A phenylalanine on one helix of the target, a DUF433 domain-containing protein from Cyanophyceae, stood out in this site: side chains from all three helices of the starting 93-residue minibinder gathered around it. All structures and outcomes here came from computation, and none was measured at the bench.

Target: MTQYSLKLPPKLQQEAEKYATDQGITLDNLIIWAIAEKIGSLKQSLDNNNFPDIVYSRNQEGEMIPKLRGTNIQVKTLVVAVKNWQLTPQQVADEYGISEEKVNNVMAFYEQHRQEIDTAHREADLFEIATDKVLESIYNE

Starting binder: GMRAKMARAKYLARQFPKVHNDLDGINVRNFEGPEEEAEFDRLMVEIHAIAGELLRLFLELAEEVKNPEHREALYELSDMTQQIMINLVKKYQ

In silico complex, binder last:
């Protein structure tokens, strides 16, 4: 293990120390985990050449969410429709106003990213977080 | 007042994903008996009520806040509420 000295801006250091304490981890562990997460997120963004219809966008938690390019439809949304509701790709395509080819491409992407997609946050979960942030901002003004 | 509306909106926004995710777990093409079908119907009524009240609260709060950045953010939350419901309804057509 090599050592590296890092000087944080004072406000960022204070916030990071508070969050690390609240989570019961050291500041060093928080930093290591943040770097690993960021590197992993960047690699997923760069790996999208095999699936040009899939684009990642960052949610407010910093999580990279795969979506169908040109839409706000998450990959998970389409996967749930095919797998959980047992709709055919054509039925899903008709329902969402997209081509069957795009649905098939999403399912192919899912087959190579099962764990990522199976554990991904749903749009409604992100809605709660966004609402809390807006209401807190109003409350504190 | 405004604080009461904000507290109500926070509560409903916490309930919304719980009901949404319970609905996502139901296969409407193959219900596991009449109890699951009744549960689906109940959850659909509940989520529409929650979404309708959230939409009303966000729009009312947007008219009451003075900061234009907050007003814009409340309109964006209103749009998100509507889009989630549109996507949900599309799944069950």
């Amino acid at each position: 293990m090599t050592q590296y000295s890092l000087k944080l801006p004072p406000k960022l250091q204070q916030e990071a120390e508070k969050y690390a304490t609240d989570q019961g981890i050291t500041l060093d562990n928080l930093i290591i985990w943040a770097i690993a997460e960021k590197i992993g997120s960047l690699k997923q963004s760069l790996d999208n050449n095999n699936f040009p219809d899939i684009v990642y966008s960052r949610n407010q938690e910093g999580e990279m969410i795969p979506k169908l390019r040109g839409t706000n439809i998450q990959v998970k949304t389409l996967v749930v429709a095919v797998k959980n509701w047992q709709l055919t790709p054509q039925q899903v395509a008709d329902e969402y106003g997209i081509s069957e080819e795009k649905v098939n491409n999403v399912m192919a992407f899912y087959e190579q990213h099962r764990q990522e997609i199976d554990t991904a946050h749903r749009e409604a979960d992100l809605f709660e977080i966004a609402t809390d942030k807006v209401l807190e901002s109003i409350y504190n003004e | 007042g405004m604080r009461a509306k904000m507290a109500r909106a926070k509560y409903l926004a916490r309930q919304f994903p719980k009901v949404h995710n319970d609905l996502d777990g139901i296969n409407v093409r193959n219900f596991e008996g009449p109890e699951e079908e009744a549960e689906f119907d109940r959850l659909m009524v509940e989520i529409h009520a929650i979404a309708g009240e959230l939409l009303r609260l966000f729009l009312e709060l947007a008219e009451e806040v003075k900061n234009p950045e907050h007003r814009e953010a409340l309109y964006e939350l209103s749009d998100m509420t509507q889009q989630i419901m549109i996507n949900l309804v599309k799944k069950y057509q």

That target residue was Phe127, enclosed by the binder's Phe16, Leu54, Phe58, Met80, Thr81 and Ile84. Each candidate was built from the running best, initially this starting design, and compared with it.

The predicted consequence of N67M was preserved binding. Asn67, in a binder loop, had rested against target Glu141 and hydrogen-bonded to it. Methionine kept the packing and made a backbone hydrogen bond, so the amide seemed dispensable. The running best stayed as it was.

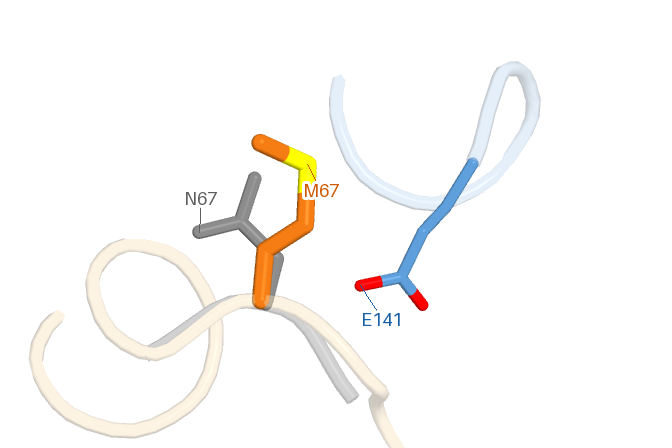
N67M beside target Glu141, with the old side chain in gray, the new one in orange and the target in blue. Only one of the repeated predictions is pictured each time, with dashes for its possible hydrogen bonds; the discussion ignores those that don't recur across predictions.

P17R/N21H/T81L was modelled as probably a better binder, and all three replacements were carried forward. On the first helix, Arg17 kept proline's contacts with target Ala124 and Asp125, reached Val80 and formed a salt bridge with Glu128. Binder His21 retained asparagine's hydrogen bond to target Asp125, adding one to Thr77 and a backbone bond with Gln74. On the third helix, Leu81 lay against target Phe127 as threonine had. A long cation plausibly suited the acidic patch, but no replacement could be credited alone.

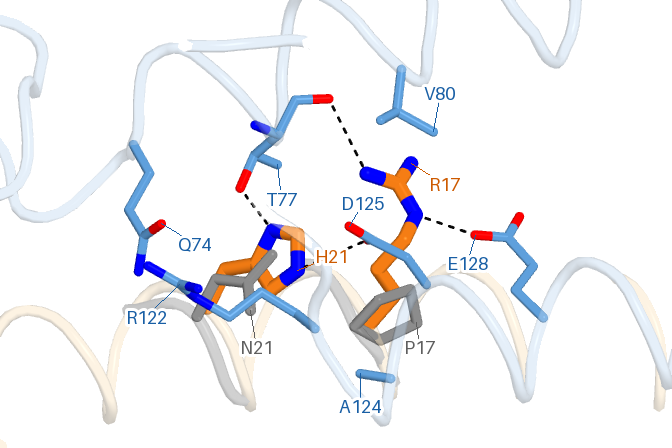
P17R and N21H among target Gln74, Thr77, Val80, Ala124, Asp125 and Glu128.

The M80F variant, built from that running best, was computed to be neither stronger nor weaker. At this third-helix position, the ring covered target Leu126 and Phe127 just as methionine had, one hydrophobic group standing in for another. The candidate was not adopted.

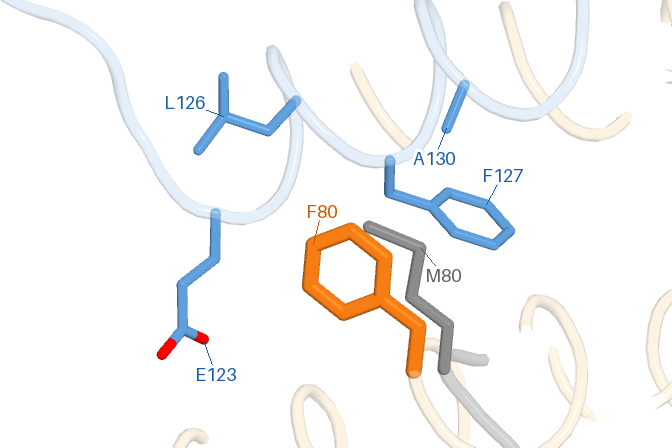
M80F near target Glu123, Leu126, Phe127 and Ala130.

Swapping in D22F gave a stronger predicted binder, which became the running best. Asp22, late in the first helix, had only grazed target Asn72 and Ile73. Phenylalanine settled against both, reached target Tyr96 and made a backbone hydrogen bond with Asn72. A large nonpolar ring probably matched the isoleucine and tyrosine surfaces better than a short carboxylate did.

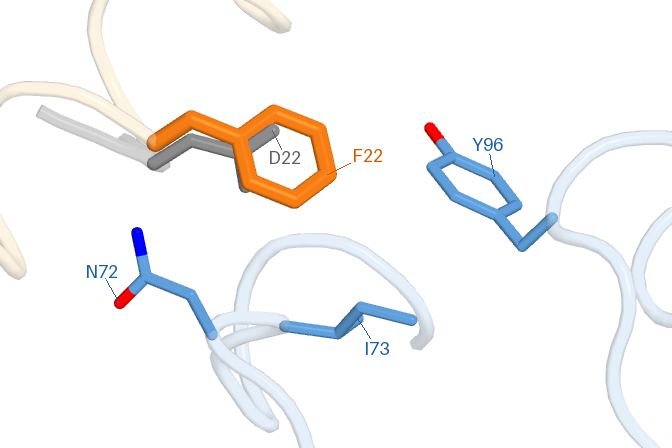
D22F with target Asn72, Ile73 and Tyr96.

For F22I, the computed consequence was greatly weakened binding. Isoleucine merely brushed target Asn72, losing the backbone bond and the contacts with Ile73 and Tyr96. Hydrophobicity alone was apparently not enough, perhaps because a branched side chain lacked the ring's reach and flat face. The binder kept Phe22.

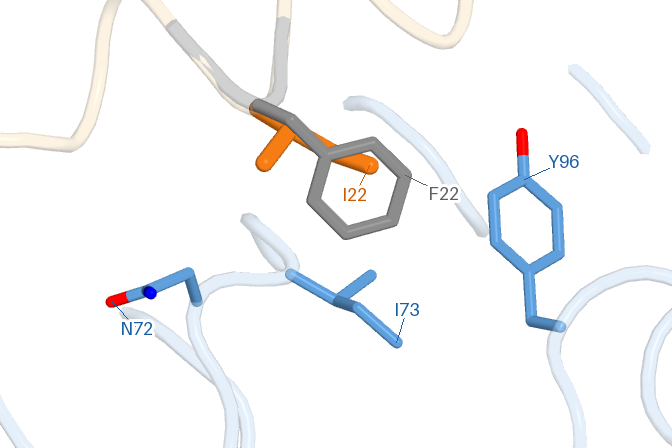
F22I with target Asn72, Ile73 and Tyr96.

F22R came out as probably a worse binder in the prediction and was dropped. Arginine had length, yet found no lasting partner where the ring had met target Asn72, Ile73 and Tyr96. A flexible, charged group may have preferred solvent to this patch.

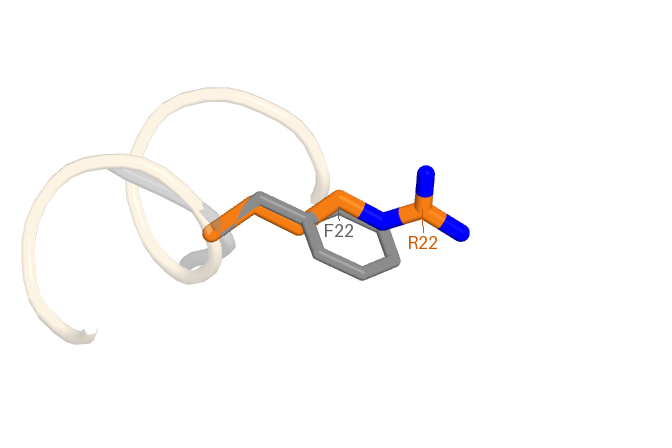
F22R, with no target residue near enough to be drawn.

The G25D variant was expected to bind more weakly than the running best. Gly25, at the end of the binder's first helix, had made a backbone hydrogen bond with target Lys67. Aspartate traded that for packing against target Asn72, a hydrogen bond to Gln74 and a salt bridge with Arg122. Meanwhile, binder Arg17 lost its contact with target Val80 and its bridge to Asp125, suggesting that making room for a side chain disturbed the neighbors. Glycine stayed.

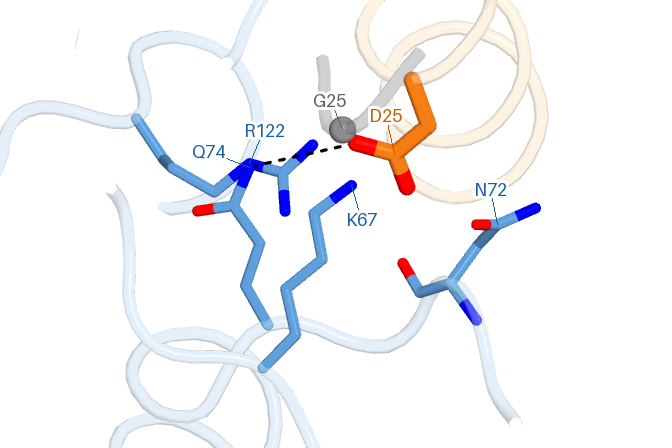
G25D among target Lys67, Asn72, Gln74 and Arg122.

With F22H swapped in, the binder ended up weaker in the model, so phenylalanine remained. Histidine preserved the backbone bond with target Asn72 but none of the packing against Asn72, Ile73 or Tyr96. Its smaller, more polar ring presumably covered that surface poorly.

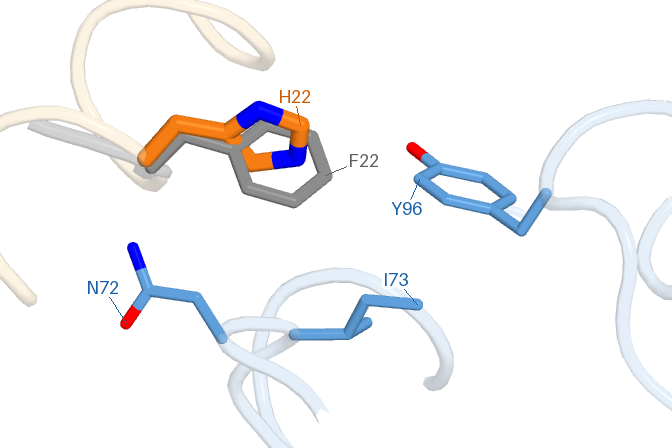
F22H with target Asn72, Ile73 and Tyr96.

The predicted effect of K18F was weakened binding, and it was discarded. Lys18 on the first helix had paired its charge with target Glu95 while lying against Tyr96. Phenylalanine touched only Glu95, and the likely cost was giving up a salt bridge to put a nonpolar ring beside an acid.

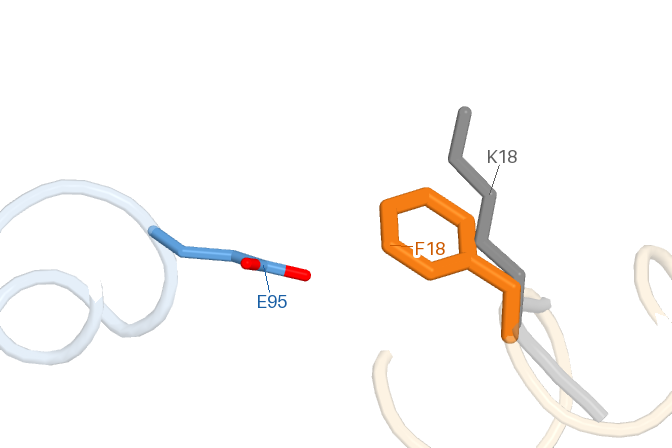
K18F beside target Glu95.

A13L/R14F/N67F was modelled as probably a much worse binder. On the first helix, Leu13 added target Trp85, Phe127 and Glu128 to alanine's contact with Thr131. Binder Phe14 kept arginine's contact with target Trp85 but left Glu128 for Leu87 and Glu95. In the binder loop, Phe67 still lay against target Glu141, now with a backbone hydrogen bond. Removing a cation from an acidic neighborhood may have hurt, but the replacements were not separated, and none was kept.

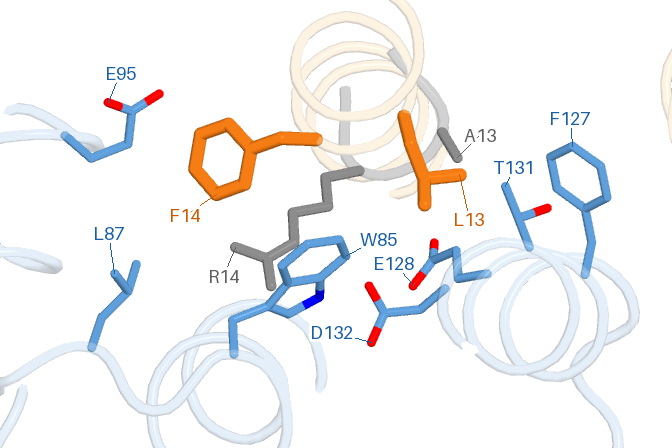
A13L and R14F among target Trp85, Leu87, Glu95, Phe127, Glu128 and Thr131.

The D24N variant was the weaker predicted binder and was set aside. Asp24 on the first helix had formed a salt bridge with target Arg122, despite sitting near the like charge of Glu61. Asparagine removed that repulsion and hydrogen-bonded to target Asn59, Gln74 and Arg122, with a bond between backbones at Gln60. These neutral interactions apparently failed to repay the lost charge pair.

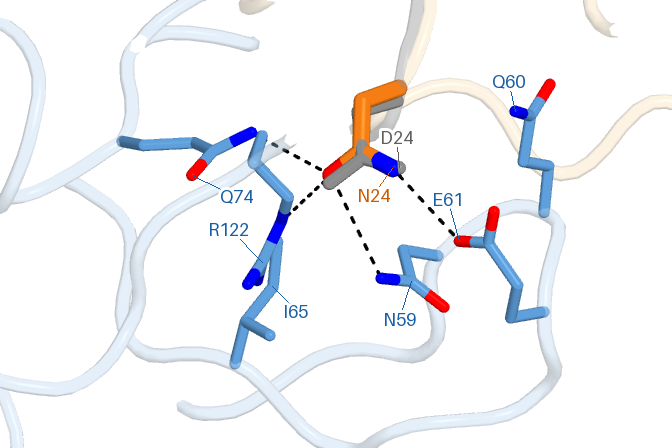
D24N among target Asn59, Gln60, Glu61, Gln74 and Arg122.

Swapping in M80F, this time on a binder carrying Phe22, gave stronger predicted binding and a new running best. The ring again met the same target residues as methionine, Leu126 and Phe127, while binder Ala13 picked up a contact with target Glu128. The contacts did not clearly explain why a previously neutral replacement now helped.

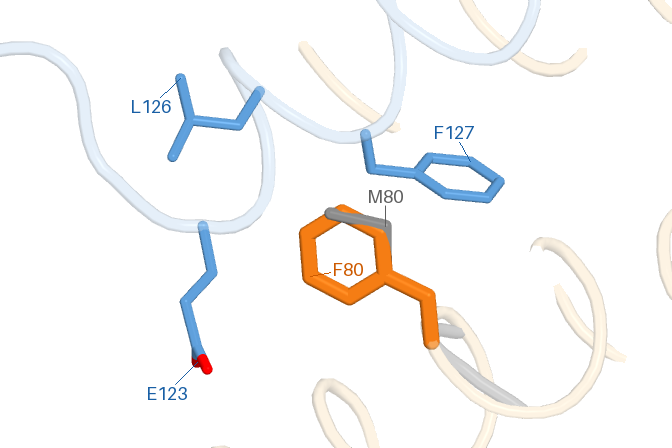
M80F near target Glu123, Leu126 and Phe127.

The modelled consequence of A49P was weakened binding, so alanine stayed. Neither residue made a stable target contact from this position in the second helix. Proline lacks the backbone hydrogen that a helix needs, so the harm was probably indirect. Binder Ala13 and Arg14 both lost their packing against target Glu128.

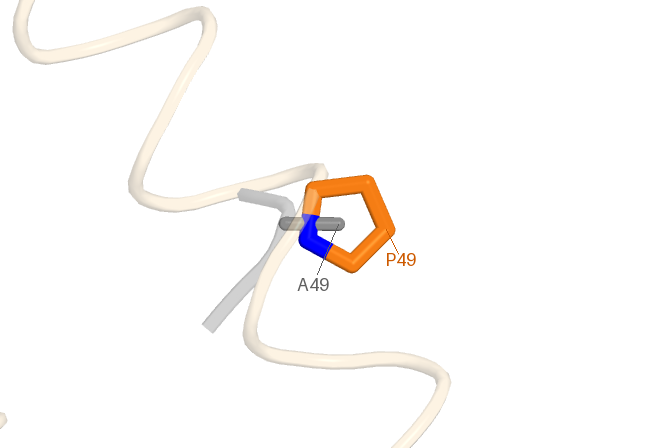
A49P, with no target residue close enough to appear.

F80H was computed to be probably a neutral change. Histidine held on to target Phe127 but let go of Leu126, which suggested that the leucine contact was not essential. The running best kept Phe80.

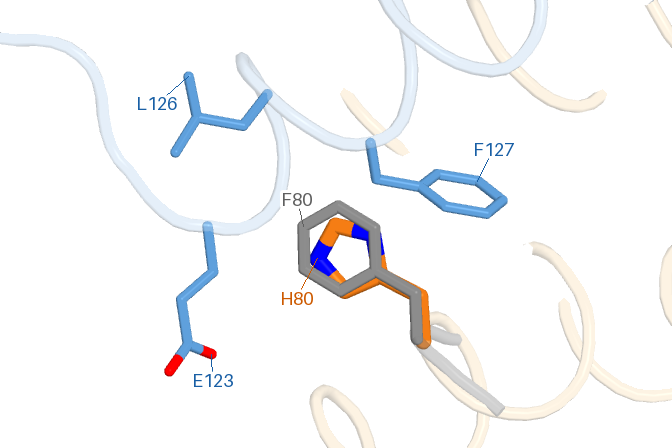
F80H near target Glu123, Leu126 and Phe127.

The G25R variant was predicted to be by far the weaker binder and was rejected. Arginine lost glycine's backbone bond with target Lys67, found no stable partner, and the binder shifted on the target. As with aspartate here, binder Arg17 lost target Val80 and the bridge to Asp125. With both charges faring poorly, limited room or a need for glycine's backbone geometry seemed the likelier explanation.

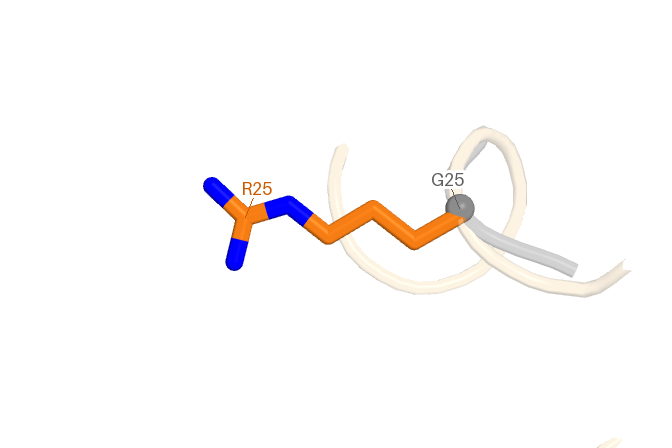
G25R, with no target residue within drawing range.

Swapping in I26Q left the binder much weaker in the prediction, so isoleucine was retained. In the loop after the first helix, Ile26 had only skimmed target Gln60 and Asn72, and glutamine instead skimmed Glu95 and Tyr96. Such light contacts hardly explained the size of the loss. The loop may have rearranged, since binder Phe22 also lost its backbone bond with target Asn72.

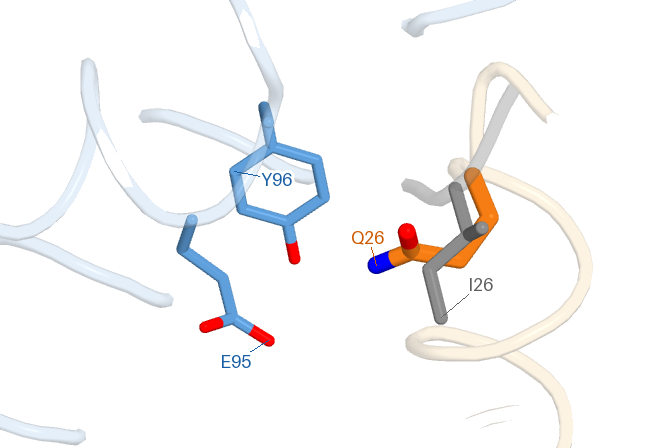
I26Q near target Glu95 and Tyr96.

The expected consequence of F80Y was preserved binding. Tyrosine covered target Leu126 and Phe127 as phenylalanine had, and its hydroxyl brought no evident gain. Phe80 remained in the binder.

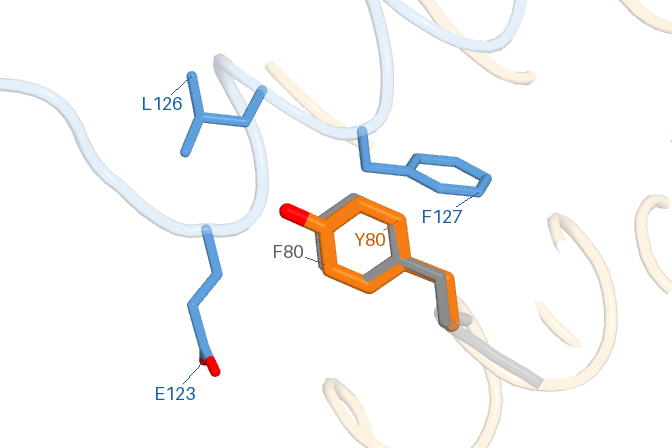
F80Y near target Glu123, Leu126 and Phe127.

R3W was modelled as probably a worse binder and was not kept. Near the start of the first helix, Arg3 had both leaned on target Tyr139 and hydrogen-bonded to it. Tryptophan kept only the packing, which pointed to the hydrogen bond as a useful part of that contact.

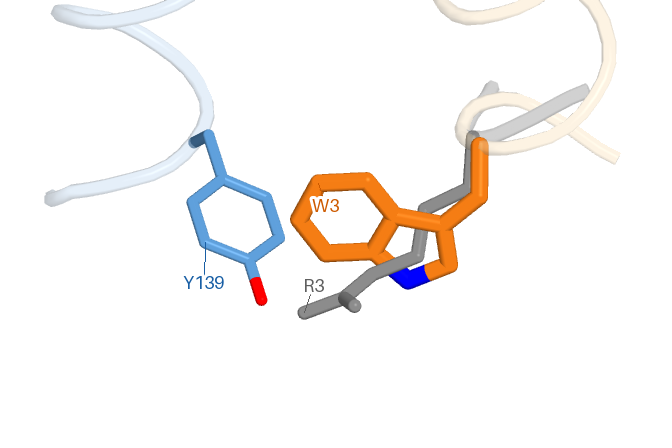
R3W beside target Tyr139.

The overall best design carried P17R/N21H/D22F/M80F/T81L and was predicted to bind far better than the start, with a confidently modelled interface.

Final binder: GMRAKMARAKYLARQFRKVHHFLDGINVRNFEGPEEEAEFDRLMVEIHAIAGELLRLFLELAEEVKNPEHREALYELSDFLQQIMINLVKKYQ

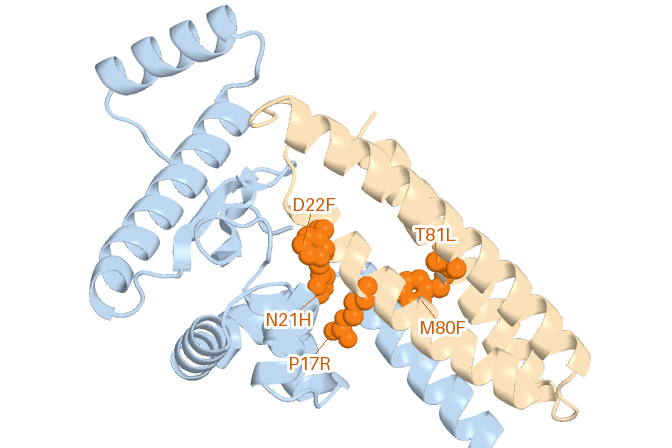
The whole final complex, with the target in pale blue, the binder in pale orange and the side chains that differ from the start as orange spheres.

Taken together, the predictions favored a hydrophobic binder face along the target helix bearing Phe127. Binder Phe16, Leu54, Phe58, Phe80, Leu81 and Ile84 surrounded that ring, while Met6, Leu74 and Leu77 covered the stretch around target Val134 and Ile138, although most of these positions were never varied. Binder position 80 accepted phenylalanine, tyrosine or histidine about equally. Position 22 was stricter, favoring phenylalanine against target Asn72, Ile73 and Tyr96 over every alternative tried.

Around that core, the models favored matched charges: binder Arg17 with target Asp125 and Glu128, binder Lys18 with target Glu95, and binder Asp24 with target Arg122. The binder's His21 and Arg3 supplied hydrogen bonds, and its Gly25 and Ile26 were best left alone. The predictions argued against trading the first helix's cations for aromatic rings, neutralizing its Asp24, adding a charged side chain at position 25, or putting proline into the second helix, even away from the interface.